Minibinder design against phosphopantetheine adenylyltransferase

Target, phosphopantetheine adenylyltransferase: MPKAIYAGSFDPITNGHLWVIDRAAAIFDELIVAVGDNPDKNYSFSLDERLGLLKETLHQYKNIEIGHFNGEFLVNYAQGVGASFIVRGIRNTQDYEYEKTMRYINSDLCSTIDTIFLMPPRNYAEVSSSLVKGLVGTAGWEKIVKRYVPETVLDALKVKNGS

Starting minibinder: SEEAAREAEALVEQIKEEAGGDDPKRFRDLGRLYERVRNSNLPEDDREAMLLVVAKAAEKQYMNMSDSIF

The two are predicted to dock like this:
């Protein structure tokens, strides 16, 4: 039925993102997972690395396509790929306030794209790419981070941290 | 009204020149600015142009916060 888009930096993808992706893939007929690439941001993983991690993590889904965009509004990219819905995860009232702001701006930019919010289980309230990156390299980090990321991401973090 | 447009442009440029990052205060300021411009009495063409400038800055800051939000 409808096609949705879920956009983010995915630097790297976490189990929090994966939960949203898994639920969105069950709700919508097609899901675009789109990597935003902002040239002013320093990423831990290159665009190609982030796309590769997504492909490896998501290969078993039959209705997911992976894309990327830069230099254009998300709603314009979404129109170009035929998506009618934007999916976002919200964990708390602060997330809601940020997402409401973008929802209103996106509505002014494009009236034909709606936003759907998903609230993850309590376990994911603390998961973020920033948390994961902050733990890498600390004593015992691998055992801790293993709880927060797909195994392919953990392997990539090990390589990036050691050689 | 011209003065309001000038103020909005100056604020957006100030926020853009601050160090990039995932600072929620910058995003909140841009959101408040967006609503001020949207509800202003600027001429339509000026208002629409300024809304696009603020929207672009807001989305950029929003994407910088991506590591900290879903």
């Amino acid at each position: 039925m409808p096609k949705a888009i879920y956009a983010g930096s995915f630097d790297p993808i976490t189990n929090g993102h994966l939960w949203v992706i898994d639920r969105a893939a069950a709700i919508f007929d097609e899901l675009i997972v789109a990597v935003g690439d902002n040239p002013d941001k320093n990423y831990s993983f290159s665009l190609d690395e982030r796309l590769g991690l997504l492909k490896e993590t998501l290969h078993q889904y039959k209705n997911i396509e992976i894309g990327h965009f830069n230099g254009e509004f998300l709603v314009n990219y979404a129109q170009g790929v035929g998506a009618s819905f934007i999916v976002r995860g919200i964990r708390n009232t602060q997330d809601y306030e940020y997402e409401k702001t973008m929802r209103y701006i996106n509505s002014d930019l494009c009236s034909t794209i709606d936003t759907i919010f998903l609230m993850p289980p309590r376990n994911y309230a603390e998961v973020s790419s920033s948390l994961v990156k902050g733990l890498v390299g600390t004593a015992g980090w691998e055992k801790i981070v293993k709880r927060y990321v797909p195994e392919t991401v953990l392997d990539a973090l090990k390589v990036k941290n050691g050689s | 009204s011209e003065e309001a447009a000038r103020e909005a442009e100056a604020l957006v440029e100030q926020i853009k020149e601050e160090a990039g990052g995932d600072d929620p205060k910058r995003f909140r300021d841009l959101g408040r600015l967006y609503e001020r411009v949207r509800n202003s009495n600027l001429p339509e063409d000026d208002r629409e142009a300024m809304l696009l400038v603020v929207a672009k800055a807001a989305e950029k800051q929003y994407m910088n916060m991506s590591d900290s939000i879903f």

All structures and effects on binding described here were computed, and none was tested by experiment.

Trial 1. Y34Q and Y62A were made in the starting design, the initial parent sequence, and were predicted to impair binding severely. Binder Tyr34, in helix 2, had rested against target Ile105 and hydrogen-bonded to Asp108. Binder Tyr62, in helix 3, had hydrogen-bonded to target Arg88 and Glu99 and lain against Met102. Without both rings the binder could not be placed reliably, so the new contacts and each edit's share of the loss were unknown. Neither edit was kept.

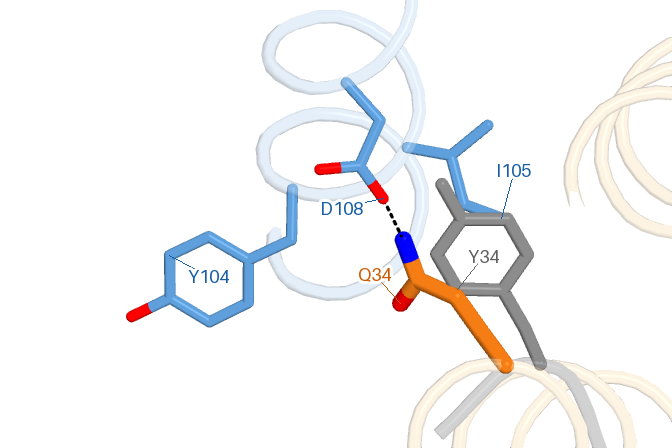
Binder edit Y34Q, with the old side chain in gray, the new one in orange, and target Tyr104, Ile105 and Asp108 in blue. The close-ups each come from a single predicted structure, whose polar contacts are dashed; the discussion ignores those that don't recur across predictions.

Trial 2. With Y34L and L52M, the modelled interface deteriorated sharply. Binder Leu34 still met target Ile105 but had no hydroxyl to offer Asp108. Binder Met52 settled against target Phe73 and Leu109, which leucine had only grazed. Since that position gained contact, the missing tyrosine seemed the likelier cause. The parent sequence was retained.

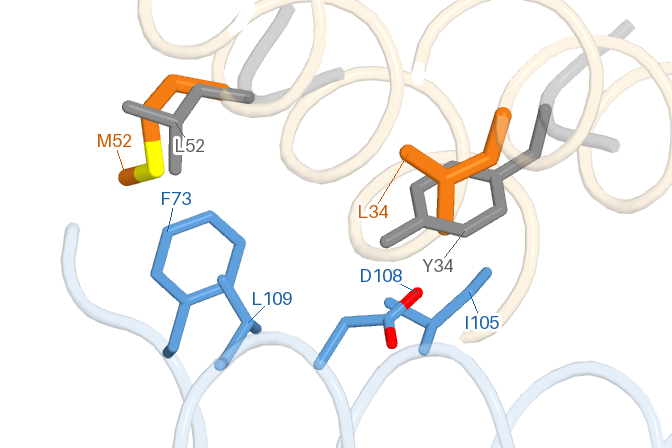
Y34L and L52M with target Phe73, Ile105, Asp108 and Leu109.

Trial 3. S66D and S68G together were predicted to improve binding. Binder Ser66 had hydrogen-bonded to the backbone of target Ser9; aspartate kept that bond, added one to the Ser9 side chain and packed against it. Binder Gly68 lost the backbone hydrogen bond that serine had made to target Arg91. A carboxylate accepts hydrogen bonds readily, which plausibly suited this target loop, although the edits were not tested separately. Both entered the parent sequence.

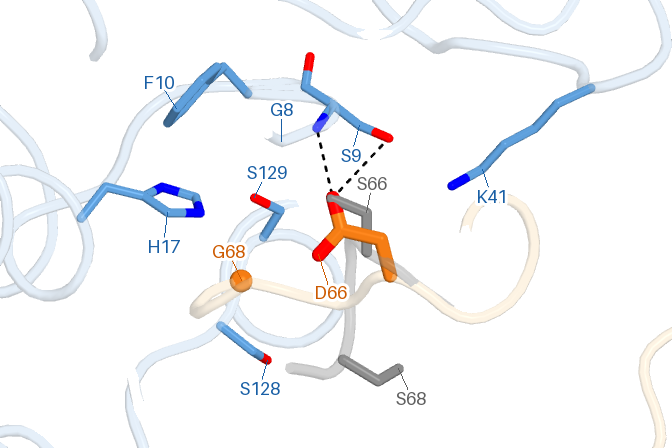
S66D and S68G among target residues including Gly8, Ser9, Lys41 and Ser128.

Trial 4. Y62S with M63F was computed to be unfavorable. Binder Ser62 touched target Tyr98 and Met102 but lost the tyrosine's hydrogen bonds to Arg88 and Glu99. Binder Phe63 kept methionine's contact with target Gly36 and also reached Gly8 and Phe69. Serine was probably too short to replace the ring, whatever its neighbor gained. The pair was discarded.

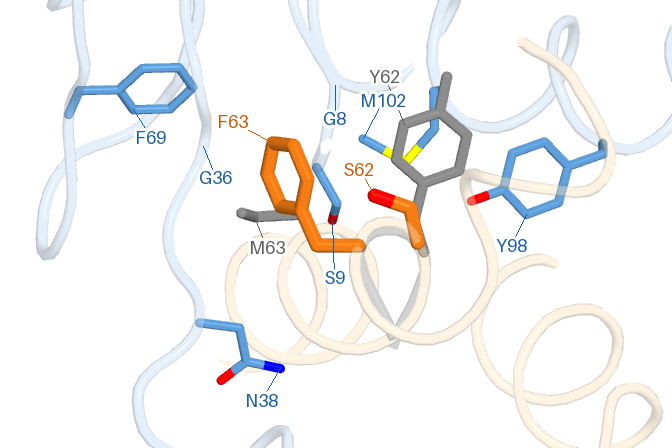
Y62S and M63F near target Gly8, Gly36, Phe69, Tyr98 and Met102.

Trial 5. R38K and K56V made the design less likely to bind, by the model. Binder Lys38 preserved the salt bridge to target Asp108 but lacked arginine's packing against it. Binder Val56 touched target Phe73 as lysine had, while binder Glu59 lost contact with target Met102. Looser packing may have mattered, but the contacts did not single out either edit. Both were dropped.

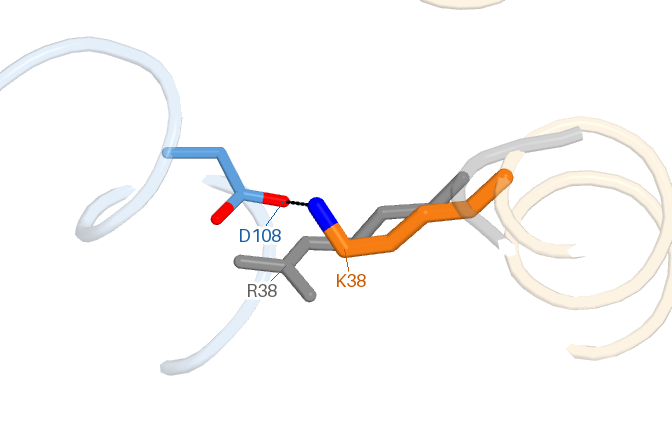
R38K beside target Asp108.

Trial 6. E35M and M63K left predicted binding essentially unchanged. Binder Glu35 had only brushed target Tyr104, and methionine found no lasting contact there. Binder Lys63 exchanged packing on target Gly36 and a backbone hydrogen bond to Lys41 for contact with target Phe69, suggesting some latitude at this position. The parent sequence stood.

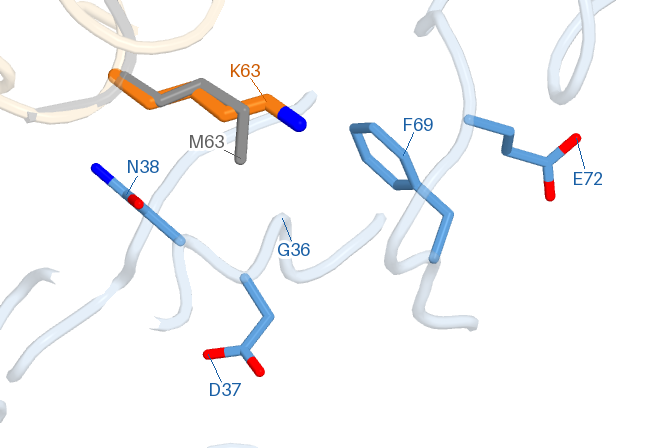
M63K with target Gly36, Asp37, Asn38, Phe69 and Glu72.

Trial 7. With P24D and I69R, the modelled interface improved. Both old residues had made only glancing contact in the parent sequence. Binder Asp24 now hydrogen-bonded to target Gln94 and Tyr98. Binder Arg69, in the terminal loop, lay against target Tyr98 and formed a salt bridge with Glu99. These gains apparently outweighed bringing a positive charge near target Arg88 and losing the bond from binder Asp66 to the side chain of target Ser9. Both edits were carried forward.

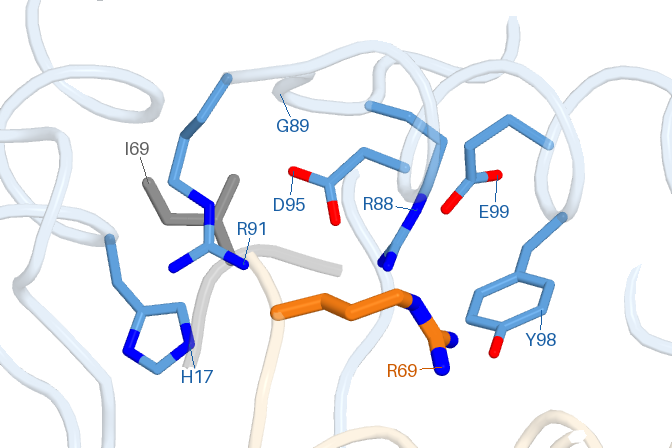
I69R among target residues including Arg88, Tyr98 and Glu99.

Trial 8. M65W with D67N was computed to be roughly neutral. Binder Trp65 extended methionine's contact with target Tyr98 to Asp95 and Glu99. Binder Asn67 removed a like-charge approach to target Asp11 and hydrogen-bonded to Ser9, but gave up aspartate's salt bridges to target Lys41 and Lys133 and its backbone bonds with Ser129 and Ser130. Gains and losses may have cancelled. Neither edit was adopted.

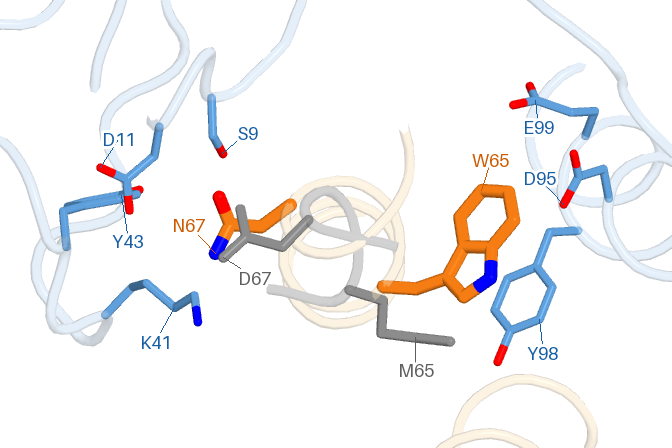
M65W and D67N near target Ser9, Asp11, Lys41, Asp95, Tyr98 and Glu99.

Trial 9. After D24A and G68S, the design was about as likely to bind as before, by the model. Binder Ala24 lost the hydrogen bonds to target Gln94 and Tyr98, while binder residue 68 bonded through its backbone to target Arg91 as either glycine or serine. This tolerance suggested that binder Asp66 and Arg69 had mattered more than their companion edits in trials 3 and 7. The parent sequence kept Asp24 and Gly68.

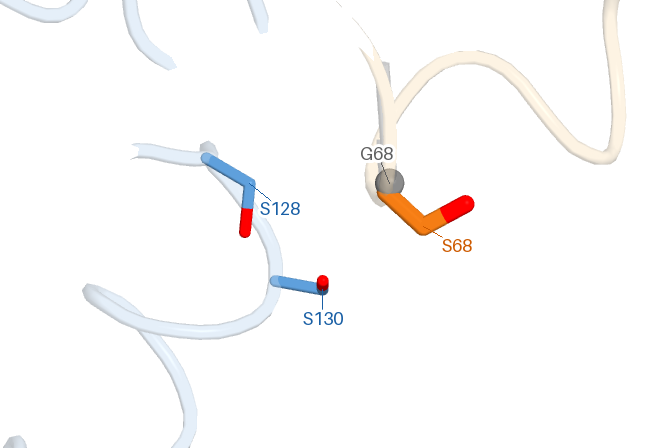
G68S beside target Ser128 and Ser130.

Trial 10. R38Y and M63F had little net effect on the modelled interface. Binder Tyr38 lay against target Asp108 without arginine's salt bridge, and binder Phe63 shifted its packing from target Gly36 and Asn38 to Ala7 and Phe69. Taken with trial 5, this hinted that packing counted for more than charge at binder position 38. It also pointed to Y62S as the likelier liability in trial 4. The edits were not kept.

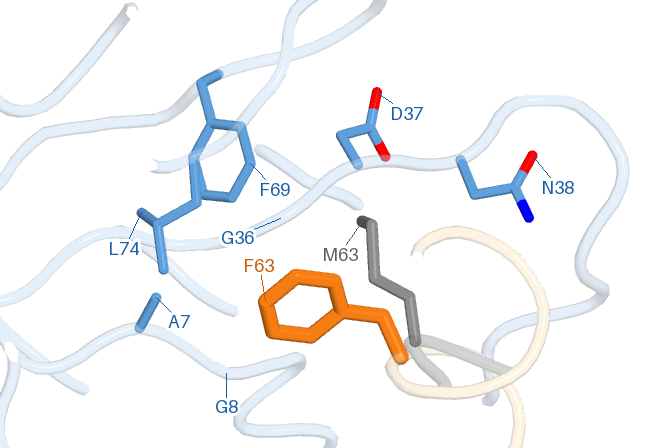
M63F near target Ala7, Gly36, Asn38 and Phe69.

Trial 11. Y62F and F70M were predicted to leave binding much the same. Binder Phe62 lost the hydroxyl's hydrogen bonds, yet its ring sat against target Arg88, Tyr98, Glu99 and Met102. Binder Met70 preserved the backbone bonds to target Tyr6 and Gly89 and much of phenylalanine's packing, though not that with His17 and Val20. The ring at binder position 62 thus appeared more important than its hydroxyl. The parent sequence was unchanged.

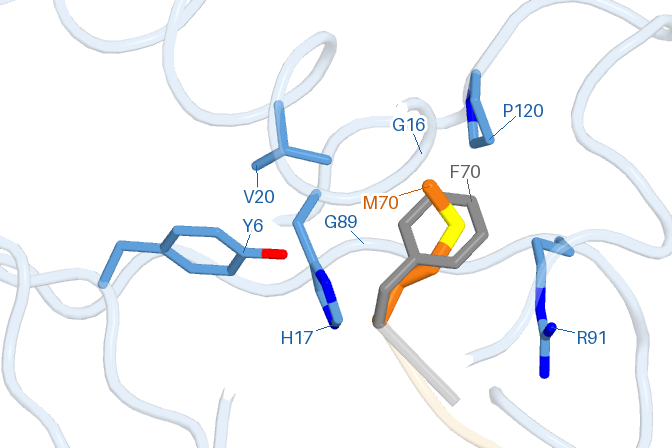
F70M with target Tyr6, Gly16, His17, Val20, Gly89, Arg91 and Pro120.

Trial 12. M65W and D66H were predicted to impair binding. Binder Trp65 touched target Tyr98 as methionine had. In the parent sequence, binder Asp66 bonded to the backbone of target Ser9 and formed a salt bridge with Arg88; histidine lost the former and replaced the latter with a hydrogen bond. Binder Asp67 also lost its backbone bonding to target Ser130. Because M65W had been tolerated in trial 8, removing the carboxylate was the more probable cause. Both edits were set aside.

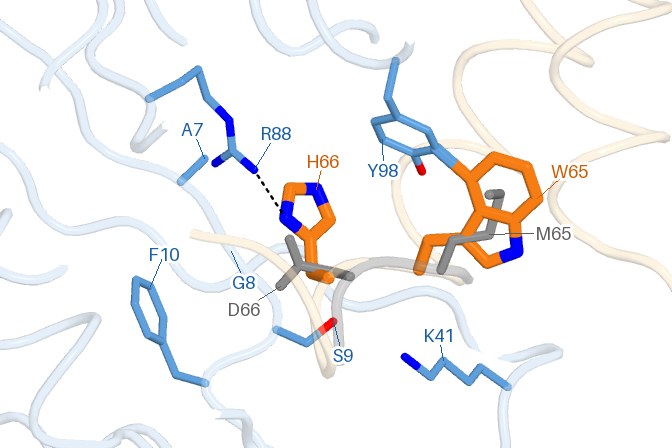
M65W and D66H near target Gly8, Ser9, Arg88 and Tyr98.

Trial 13. Y34M with Y62R was computed to be strongly unfavorable. Binder Met34 touched target Ile105 and Asp108 but lacked tyrosine's hydrogen bond. Binder Arg62 formed a salt bridge with target Glu99, but put a positive charge beside target Arg88, previously a hydrogen-bond partner. That repulsion and the loss of either ring could all have contributed. The parent sequence kept both tyrosines.

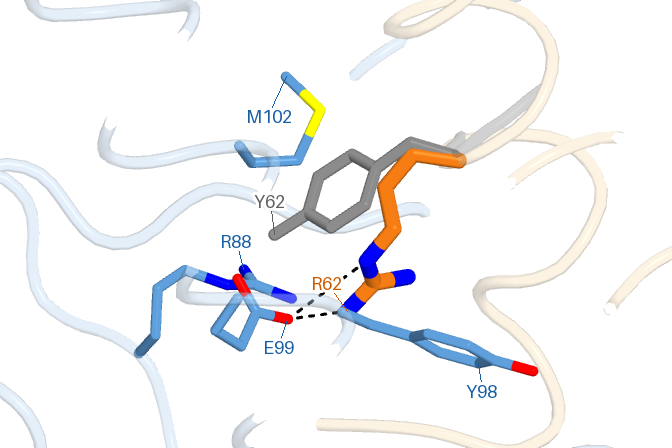
Y62R with target Arg88, Tyr98, Glu99 and Met102.

Trial 14. E59W and Y62H made no appreciable difference to predicted binding. Binder Trp59 kept glutamate's contacts with target Phe73 and Met102, added packing on Phe69 and Leu74, and hydrogen-bonded to the target backbone at Glu72 instead of Leu74. Binder His62 still bonded to target Glu99 and touched Met102, but lost Arg88. Either the smaller aromatic ring sufficed or the tryptophan may have compensated. Neither edit was carried forward.

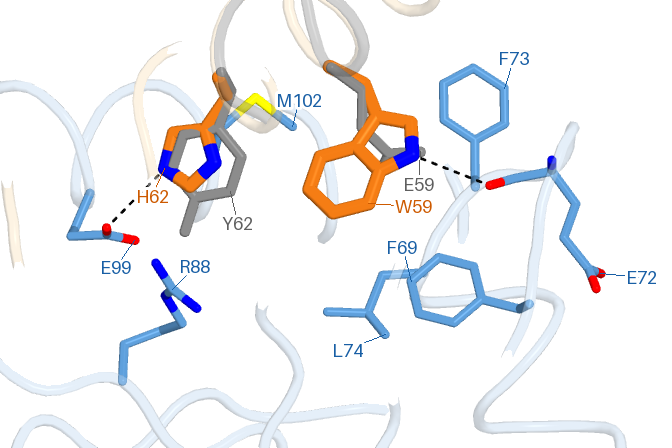
E59W and Y62H with target Phe69, Glu72, Phe73, Leu74, Arg88, Glu99 and Met102.

Trial 15. With A55F and Y62M, the modelled interface deteriorated greatly. Binder Ala55 had touched only target Phe73, whereas phenylalanine also reached Met102, Ile105, Asn106 and Leu109. Binder Met62 lay against target Tyr98, Glu99 and Met102 without tyrosine's hydrogen bonds. Phenylalanine had lacked those bonds too in trial 11, so the missing ring, or crowding at binder position 55, offered a better explanation. The pair was discarded.

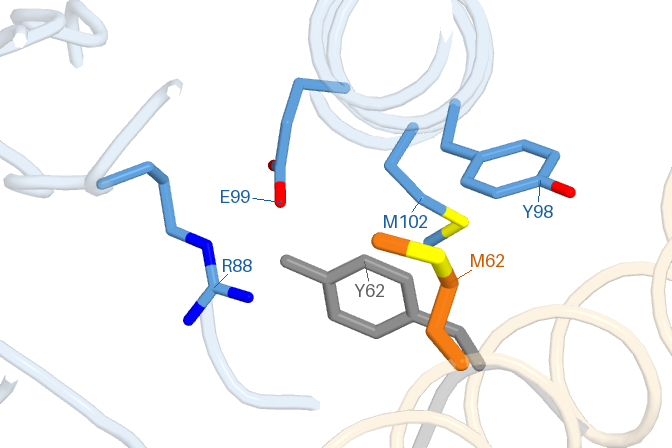
Y62M beside target Arg88, Tyr98, Glu99 and Met102.

Trial 16. L52K with D66E was computed to be about neutral. Binder Lys52 only skimmed target Phe73, where leucine had packed. Binder Glu66 lost aspartate's salt bridge to target Arg88 but bonded to both the backbone and side chain of Ser9. Alongside trial 12, this suggested that either acid could serve if it engaged Ser9. The parent sequence was retained.

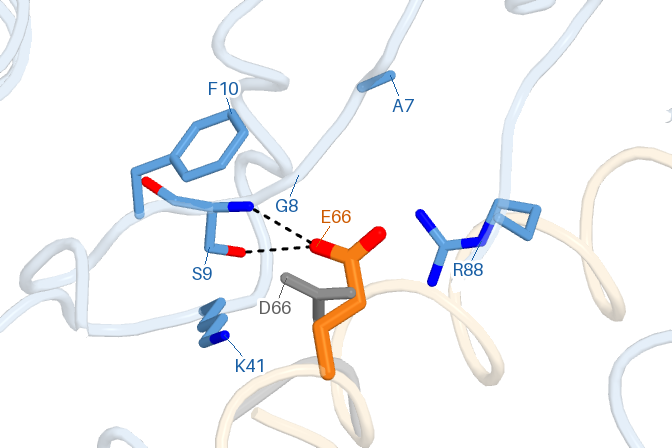
D66E among target Ala7, Gly8, Ser9, Phe10, Lys41 and Arg88.

The best design overall came from trial 7 and carried P24D, S66D, S68G and I69R. Its interface was modelled with confidence, and it was predicted to be far more likely to bind than the starting design.

Final sequence: SEEAAREAEALVEQIKEEAGGDDDKRFRDLGRLYERVRNSNLPEDDREAMLLVVAKAAEKQYMNMDDGRF

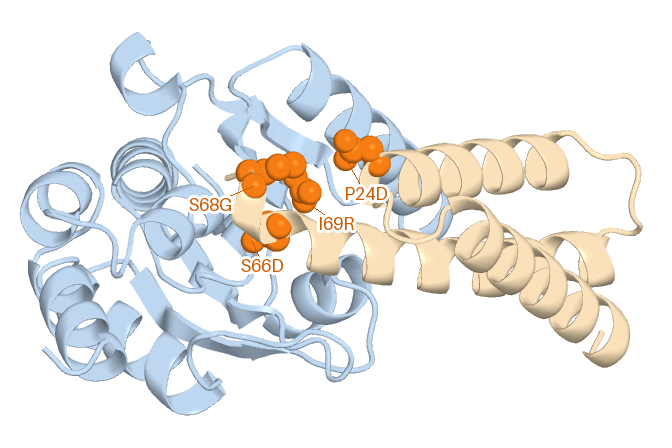
The final complex, with the target in pale blue, the binder in pale orange and the side chains that differ from the start as orange spheres.

The predictions favored an interface carried by binder helix 3 and the terminal loop, supported by helix 2. They preferred an aromatic ring at binder position 62, against target Glu99 and Met102, and tyrosine at position 34, spanning target Ile105 and Asp108. They also favored an acid at binder position 66 to engage target Ser9, and arginine at 69 to reach target Tyr98 and Glu99. Because edits always came in pairs, each preference remained an inference.

Binder Phe27, against target Tyr98, Thr101 and Met102, was never varied. Binder position 70 accepted phenylalanine or methionine beside target Gly16, Arg91 and Pro120, and binder positions 24, 59, 63, 65, 67 and 68 each tolerated a change in at least one pairing. The predictions argued against replacing binder Tyr34, placing a non-aromatic residue at 62 or using histidine at 66, and left A55F, R38K and K56V under suspicion. Extra packing elsewhere did not rescue predicted binding in any design that had lost the ring at 34 or 62.